A binder for this PAS domain-containing protein from Bacillales faces a mixed surface. The site combines nonpolar side chains on strands and loops with hydroxyls, backbone groups and charges of both signs. The difficulty is to cover the greasy parts while giving a partner to any polar group that loses its water.

Target sequence: MQLELRAFLLLTDAVMITDEDGVILDVNSVYVTKTGFSREHMVGQPARLLMDTHWRGNQTWSGVAKLMKANQEVWDAQVTITSVHLDDSLFYISIFNDEIS

Starting design, a helical minibinder of 66 residues: VESPEFRAKLLLEVFKRQYKAWVEQNGGPIPVKFFIKKYEDALPEMEPDDRKVTQELINLIKKEYQ

Here is the predicted structure of the unmutated complex.
């Protein structure tokens, strides 16, 4: 039940895509709405979340992260980070949703 | 990594891993059409860029799980 709801929210969740160095390549519109940071602001910046997590060698990592929004509020987000190989390149996909209580 | 098709391919790999984990936890298959229906119903509410990515993801899921 809970896993089906989570899958159900994948495309309505905030998404961030980075290269293998953790540099942001794209964010979706939900990410922009939730955080208040524009895509143009985020692309090219390092993803601090990826630098502070224990996900080396794992295909998927899950945990809670504290993200600062543009209005300086803190968003406690449940995050899932997945490493994906595509076309001989490595990418990291971070999916954010509201913390599960 | 800017094209909708490329972004959808990355999301498909995430979907496949999560789906496998859900099947294992559920103790059996979960109808993929449930996820497809939900994504399709959400399309009208999405921003145009997200809609393109989502439609491509739906197409890839249909191919993968036929």
């Amino acid at each position: 039940m809970q896993l089906e709801l989570r899958a159900f929210l994948l495309l309505t969740d905030a998404v961030m895509i980075t290269d293998e160095d953790g540099v942001i390549l794209d964010v979706n519109s939900v990410y922009v709405t939730k955080t208040g940071f524009s895509r143009e602001h985020m692309v090219g910046q390092p993803a601090r979340l990826l630098m502070d997590t224990h996900w080396r060698g794992n295909q998927t990592w899950s945990g809670v992260a504290k993200l600062m929004k543009a209005n300086q509020e803190v968003w406690d987000a449940q995050v899932t980070i997945t490493s994906v190989h595509l076309d001989d390149s490595l990418f990291y996909i971070s999916i954010f949703n509201d913390e599960i209580s | 990594v800017e094209s909708p098709e490329f972004r959808a391919k990355l999301l498909l790999e995430v979907f496949k891993r999560q789906y496998k984990a859900w099947v294992e936890q559920n103790g059996g298959p979960i109808p993929v059409k449930f996820f497809i229906k939900k994504y399709e119903d959400a399309l009208p509410e999405m921003e145009p860029d997200d809609r393109k990515v989502t439609q491509e993801l739906i197409n890839l899921i249909k191919k993968e799980y036929q």

Every structure and every change in binding described here is computed, not measured. Each variant is compared with the working design, which is the starting design until a variant with better predicted binding replaces it.

Problem: Is the F6V variant worth synthesizing if the goal is tighter binding?

Solution: No, it is predicted to bind worse. Binder Phe6, in the first helix, rests against target Leu86 and Phe91. The variant has no reliable pose, but valine is probably too short to cover that pair as the ring does. Phe6 stays.

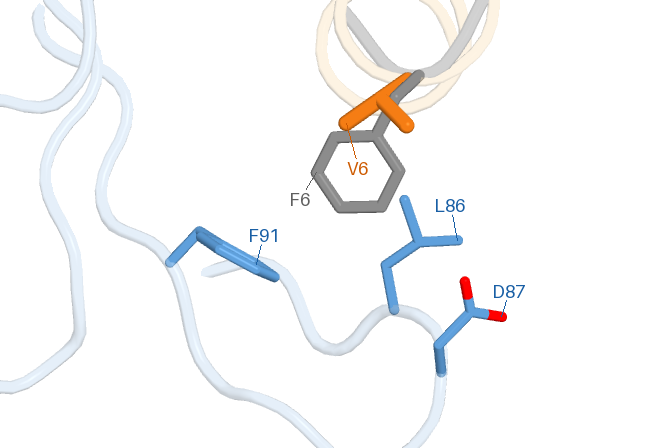
F6V laid onto the earlier pose near target Leu86 and Phe91, with the old side chain gray, the new one orange and target residues blue. The close-ups each come from a single predicted structure, whose polar contacts are dashed; the text counts only contacts that most of the models share.

Problem: How would L10F change the interaction with the target?

Solution: It is expected to weaken it. Binder Leu10 nestles among target Ile17, Val84, Leu86 and Phe91. The variant's placement is uncertain, but since phenylalanine is also nonpolar, its bulk and rigid shape are the likely trouble. Leu10 stays.

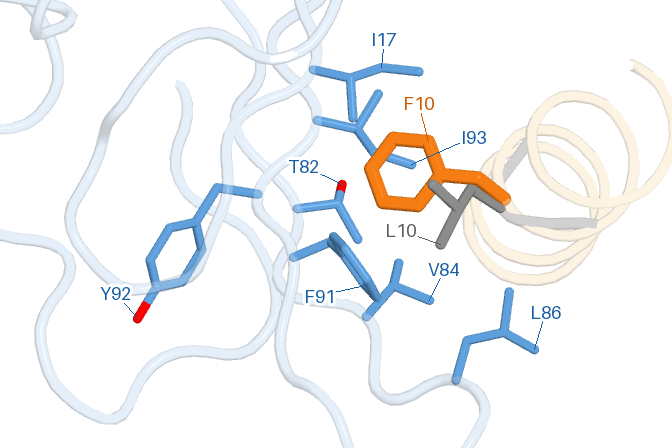
L10F laid onto the earlier pose among target Ile17, Val84, Leu86 and Phe91.

Problem: Which binds more strongly, Q18I or the working design?

Solution: Neither; they look equivalent in the prediction. Binder Gln18 only grazes target Leu10, whereas isoleucine lies against target Phe8. Binder Arg17 also exchanges packing for a hydrogen bond at target Thr82. The new contacts bring no net benefit, so Gln18 remains.

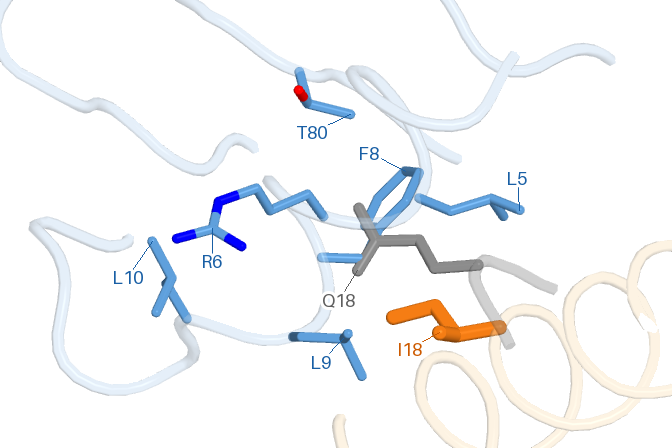
Q18I with target Phe8, Leu9 and Leu10.

Problem: Does L11K leave binding intact?

Solution: No, it impairs predicted binding. Binder Leu11 makes only glancing contact with target Leu11, Val15 and Ile93, but all are nonpolar. No dependable pose emerges for lysine, whose charge may be costly to bury in such company. The binder keeps Leu11.

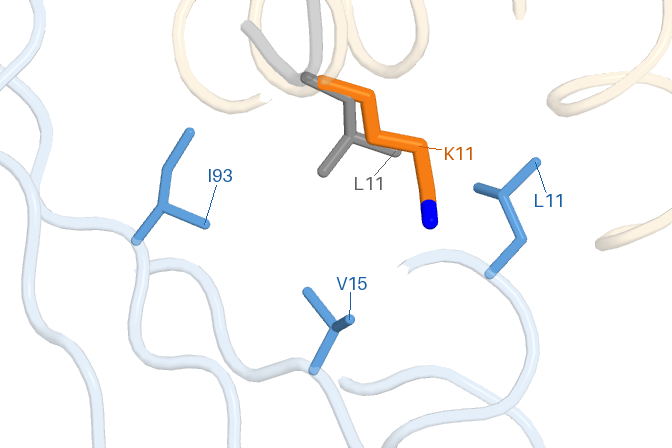
L11K laid onto the earlier pose near target Leu11, Val15 and Ile93.

Problem: Does the binder hold the target better with L10D?

Solution: No, modelled binding is worse, and the variant cannot be placed with confidence. Aspartate would bring a short, charged side chain to target Ile17, Val84, Leu86 and Phe91. Together with L10F, this suggests that both greasiness and shape matter at binder Leu10, which is retained.

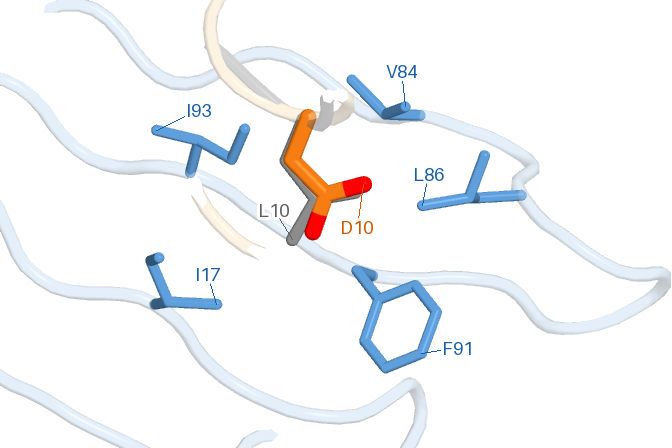
L10D laid onto the earlier pose among target Ile17, Val84, Leu86 and Phe91.

Problem: Is R7Q worth making for tighter binding?

Solution: No, it is expected to bind worse. Binder Arg7 lies against target Ile17 and forms a salt bridge with target Asp26, though it also sits near the positive target Arg39. The variant's pose is unresolved, but neutral glutamine cannot form that bridge, which probably outweighs any relief from repulsion. Arg7 stays.

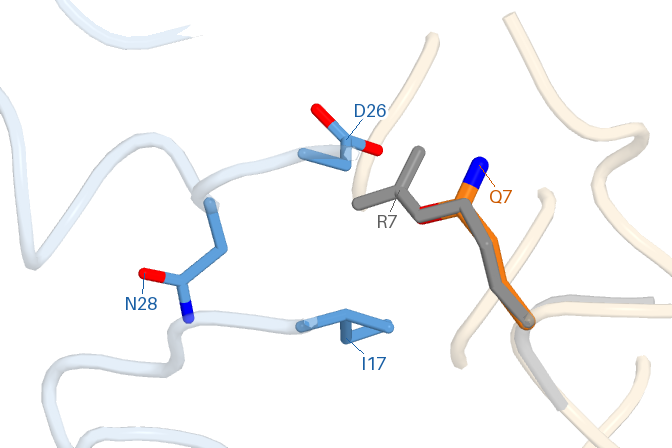
R7Q laid onto the earlier pose near target Ile17, Asp26 and Asn28.

Problem: What would K38L do to the interaction?

Solution: The prediction is that it would hardly change it. At binder position 38, in the second helix, neither lysine nor leucine keeps a consistent contact with the target. Extra nonpolar surface seems to earn nothing without a partner, and Lys38 remains.

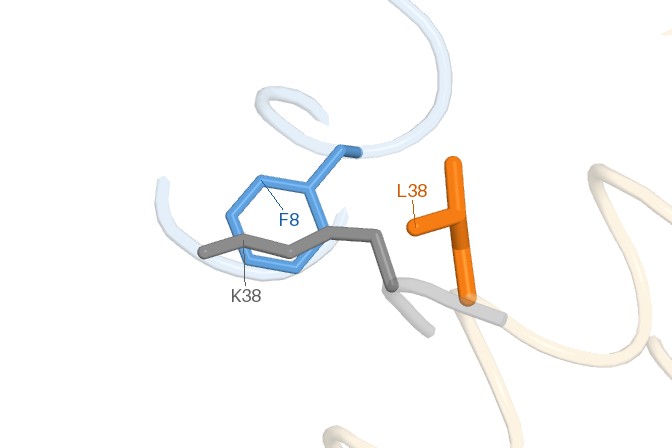
K38L with target Phe8.

Problem: How does K38V rank against the working design?

Solution: The working design is predicted to bind more strongly and is kept. Binder Lys38 has no lasting target contact and the variant has no trustworthy pose, so contacts do not explain this. Valine suits helices less well than lysine or leucine does, which could account for its differing from K38L.

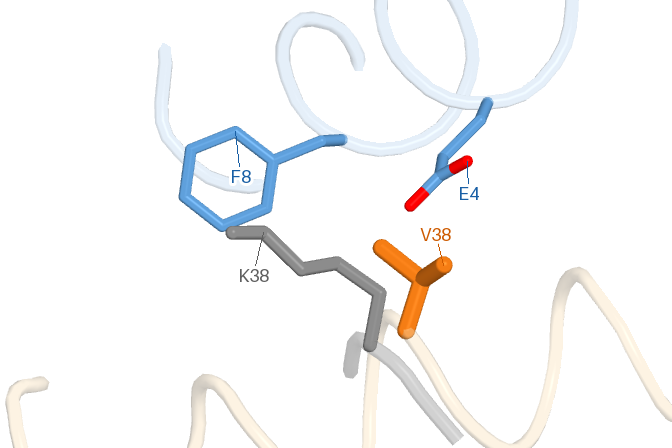
K38V with target Glu4 and Phe8.

Problem: Does W22L preserve binding?

Solution: Yes, and it improves predicted binding. Binder Trp22, late in the first helix, merely brushes target Arg6, while leucine settles against target Glu4 and Phe8. The smaller side chain may let this target loop fit more closely against the binder. W22L joins the working design.

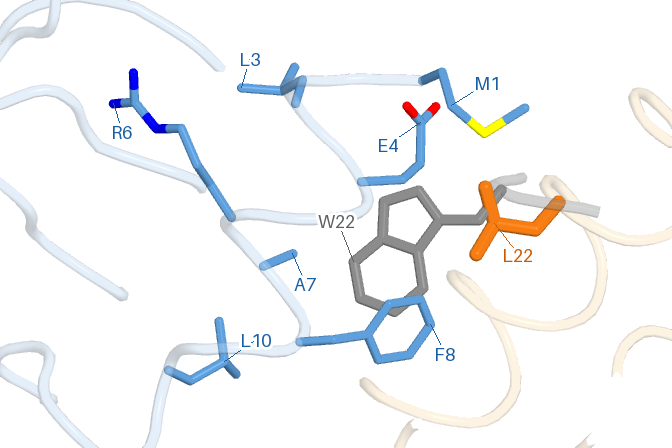
W22L with target Glu4, Arg6 and Phe8.

Problem: Is binding better with R17Q?

Solution: No, it is computed to be about the same. Binder Arg17 leans on target Thr82 and hydrogen bonds to the backbone of target Ser83. Glutamine loses the packing but keeps the bond, suggesting that a neutral polar side chain can serve here. The working design retains Arg17.

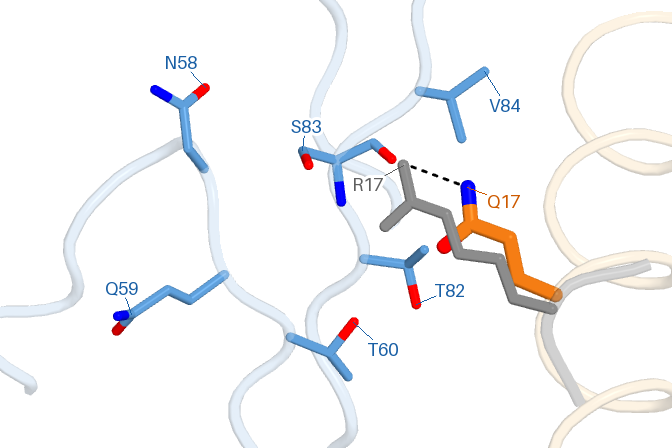
R17Q with target Gln59, Thr82 and Ser83.

Problem: Would F35D be worth synthesizing for a tighter complex?

Solution: No, it is predicted to bind far worse. In the working design, binder Phe35 in the second helix meets target Phe8. The variant finds no convincing pose. Aspartate presumably removes an aromatic contact and puts a water-loving charge beside the target's ring. Phe35 stays.

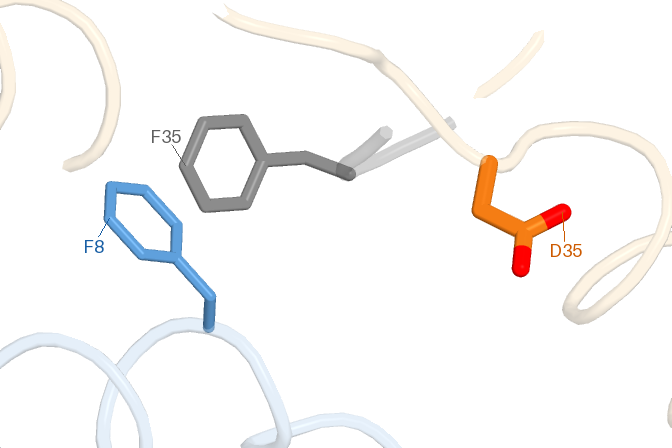
F35D laid onto the earlier pose beside target Phe8.

Problem: How would D50N affect the interaction?

Solution: It is expected to weaken it greatly. Binder Asp50, in the third helix, sits against target Ser29 and hydrogen bonds to both its side chain and its backbone. The variant's pose is uncertain. Asparagine is similar in size, but it drops the charge and replaces an acceptor oxygen with a donor group, probably spoiling that arrangement. Asp50 stays.

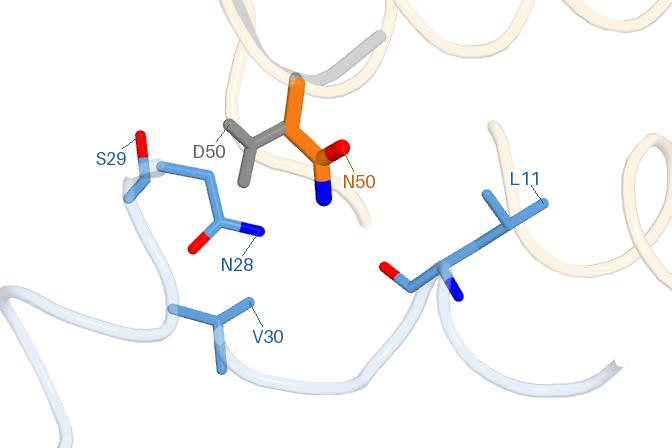
D50N laid onto the earlier pose near target Asn28, Ser29 and Val30.

Problem: Between F35Q and the working design, which binds more strongly?

Solution: The working design does, by prediction. Glutamine still reaches target Phe8, as binder Phe35 does, but a polar amide likely makes a poorer partner than a broad aromatic face. The loss is smaller than with F35D, consistent with an added penalty for charge or shorter reach. Phe35 is kept.

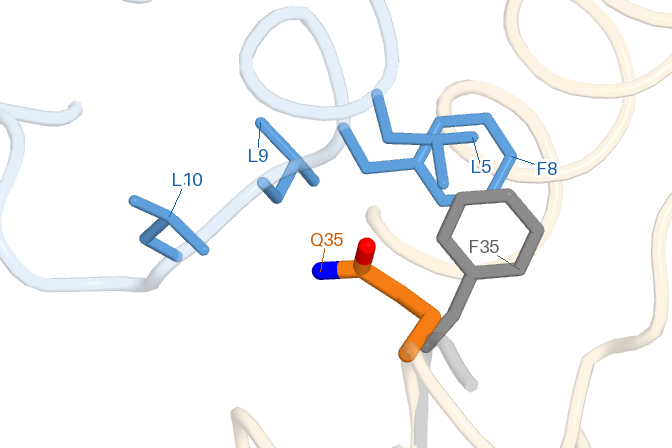
F35Q with target Leu5, Phe8, Leu9 and Leu10.

Problem: Does Q18V leave binding intact?

Solution: No, modelled binding suffers. With W22L in place, binder Gln18 contacts target Ala7 and Phe8, whereas valine reaches only Phe8. Binder Arg7 also loses contact with target Ile17, although binder Arg17 gains a hydrogen bond to target Thr82. Since isoleucine is tolerated, valine may simply be too short, though that comparison predates W22L. Gln18 stays.

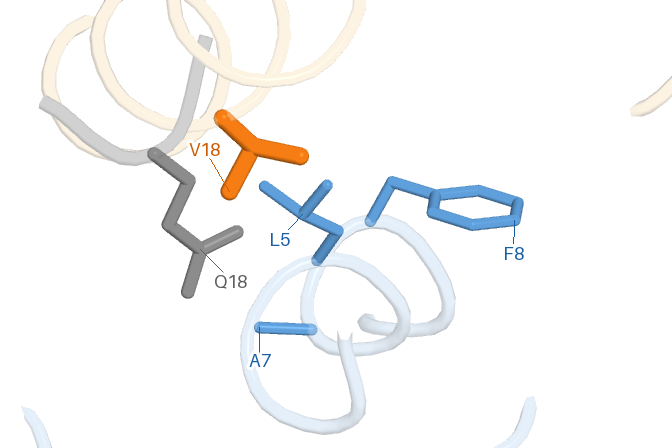
Q18V with target Leu5, Ala7 and Phe8.

Problem: Does the binder grip the target better with L10Y?

Solution: No, predicted binding is far worse. Binder Leu10 now contacts target Ile93 as well as Ile17, Val84, Leu86 and Phe91. Tyrosine yields no reliable pose, and plausibly combines the crowding of phenylalanine with a hydroxyl that lacks a partner. Leu10 remains.

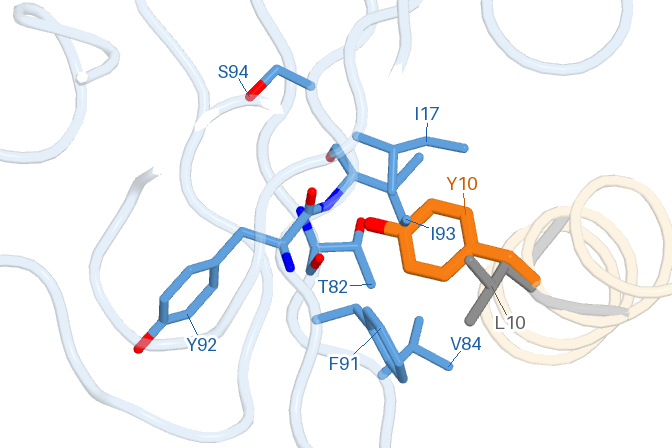
L10Y laid onto the earlier pose among target Ile17, Val84, Phe91 and Ile93.

Problem: If tighter binding is the goal, is E47L worth making?

Solution: No, it is expected to bind worse. Binder Glu47, in the loop before the third helix, rests on target Ser29, while leucine holds no regular contact with the target. A polar side chain probably suits this hydroxyl-bearing spot better. Glu47 stays.

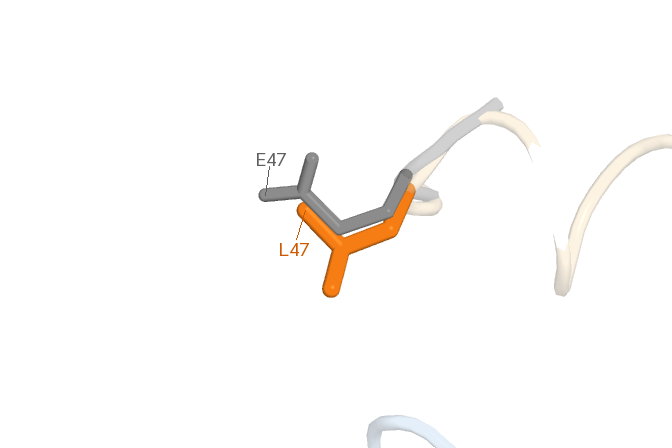
E47L, with the old binder laid onto the new pose and no target residue close enough to draw.

Problem: How would E2L change the interaction?

Solution: It is predicted to strengthen it. Binder Glu2 only skims target Leu25 and Asp26. Leucine fits against both and against target Ile17, and its backbone hydrogen bonds to Asp26. Covering nonpolar surface while removing a negative charge near an aspartate plausibly helps.

Elsewhere, binder Val1 gains a backbone-to-backbone hydrogen bond with target Leu25. Target Leu9 gains packing from binder Leu11 and a hydrogen bond to its backbone from binder Gln18. Binder Lys9 leaves target Leu86, and binder Lys38 loses a contact it has with target Leu9 in the W22L design. E2L is carried forward.

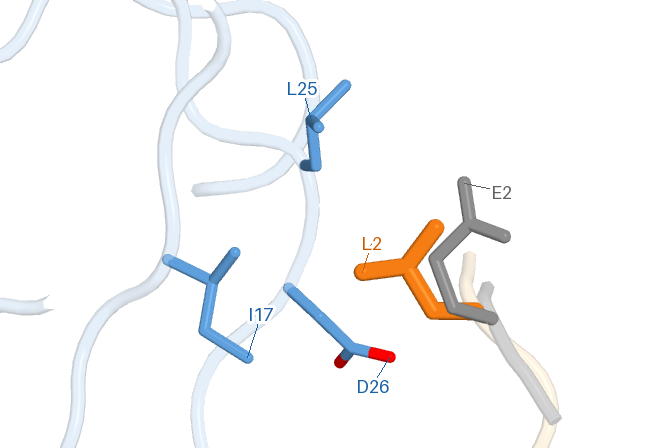
E2L with target Ile17, Leu25 and Asp26.

Problem: Which binds more strongly, V1S or the working design?

Solution: The variant appears stronger in the prediction. The backbone of binder Val1 hydrogen bonds to that of target Leu25, whereas serine only lightly touches target Leu25 and Asp26, so the contacts do not explain the gain. A small polar residue may be more comfortable at the chain's end. V1S is adopted.

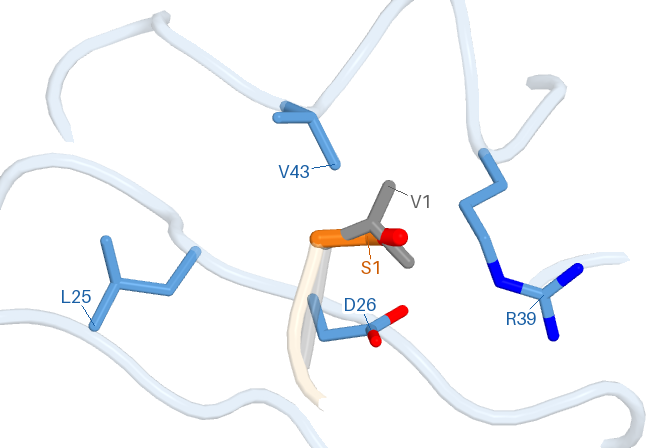
V1S with target Leu25, Asp26, Arg39 and Val43.

The best design overall carries V1S+E2L+W22L. Its predicted binding is far better than that of the starting design, and its interface is modelled with confidence.

Final sequence: SLSPEFRAKLLLEVFKRQYKALVEQNGGPIPVKFFIKKYEDALPEMEPDDRKVTQELINLIKKEYQ

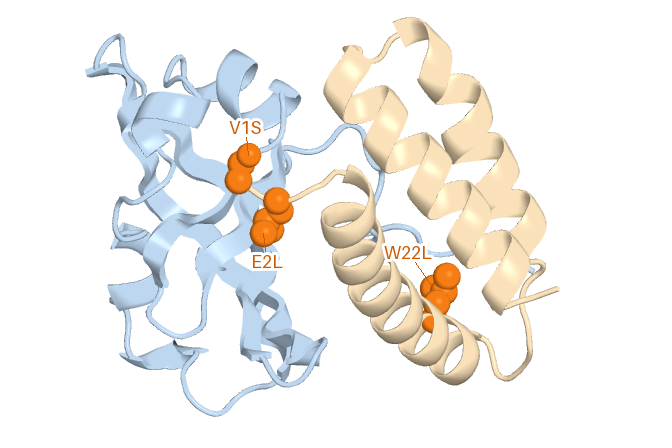
The whole final complex, with the target pale blue, the binder pale orange and the side chains changed by V1S+E2L+W22L as orange spheres.

The predictions favor a binder that covers the target's strands with well-fitted nonpolar side chains: a ring at binder position 6 for target Leu86 and Phe91, leucine at position 10 among target Ile17, Val84 and their neighbors, and leucine at position 2 beside target Ile17 and Leu25. Along the target loop bearing Phe8 and Leu9, they favor binder Leu11, Leu22 and Phe35, with Gln18 bonding to the loop's backbone.

Polar target groups call for specific partners. Binder Arg7 supplies a positive charge for target Asp26, and binder Asp50 offers a carboxylate to target Ser29 and the backbone of Val30, with binder Glu47 alongside. Serine is preferred to valine at binder position 1, while position 17 tolerates glutamine and position 38 tolerates leucine.

The changes to avoid in the binder, by these predictions, are rings at position 10, charged replacements at 10, 11 or 35, amides at 7, 35 or 50, valine at 6, 18 or 38, and leucine at 47.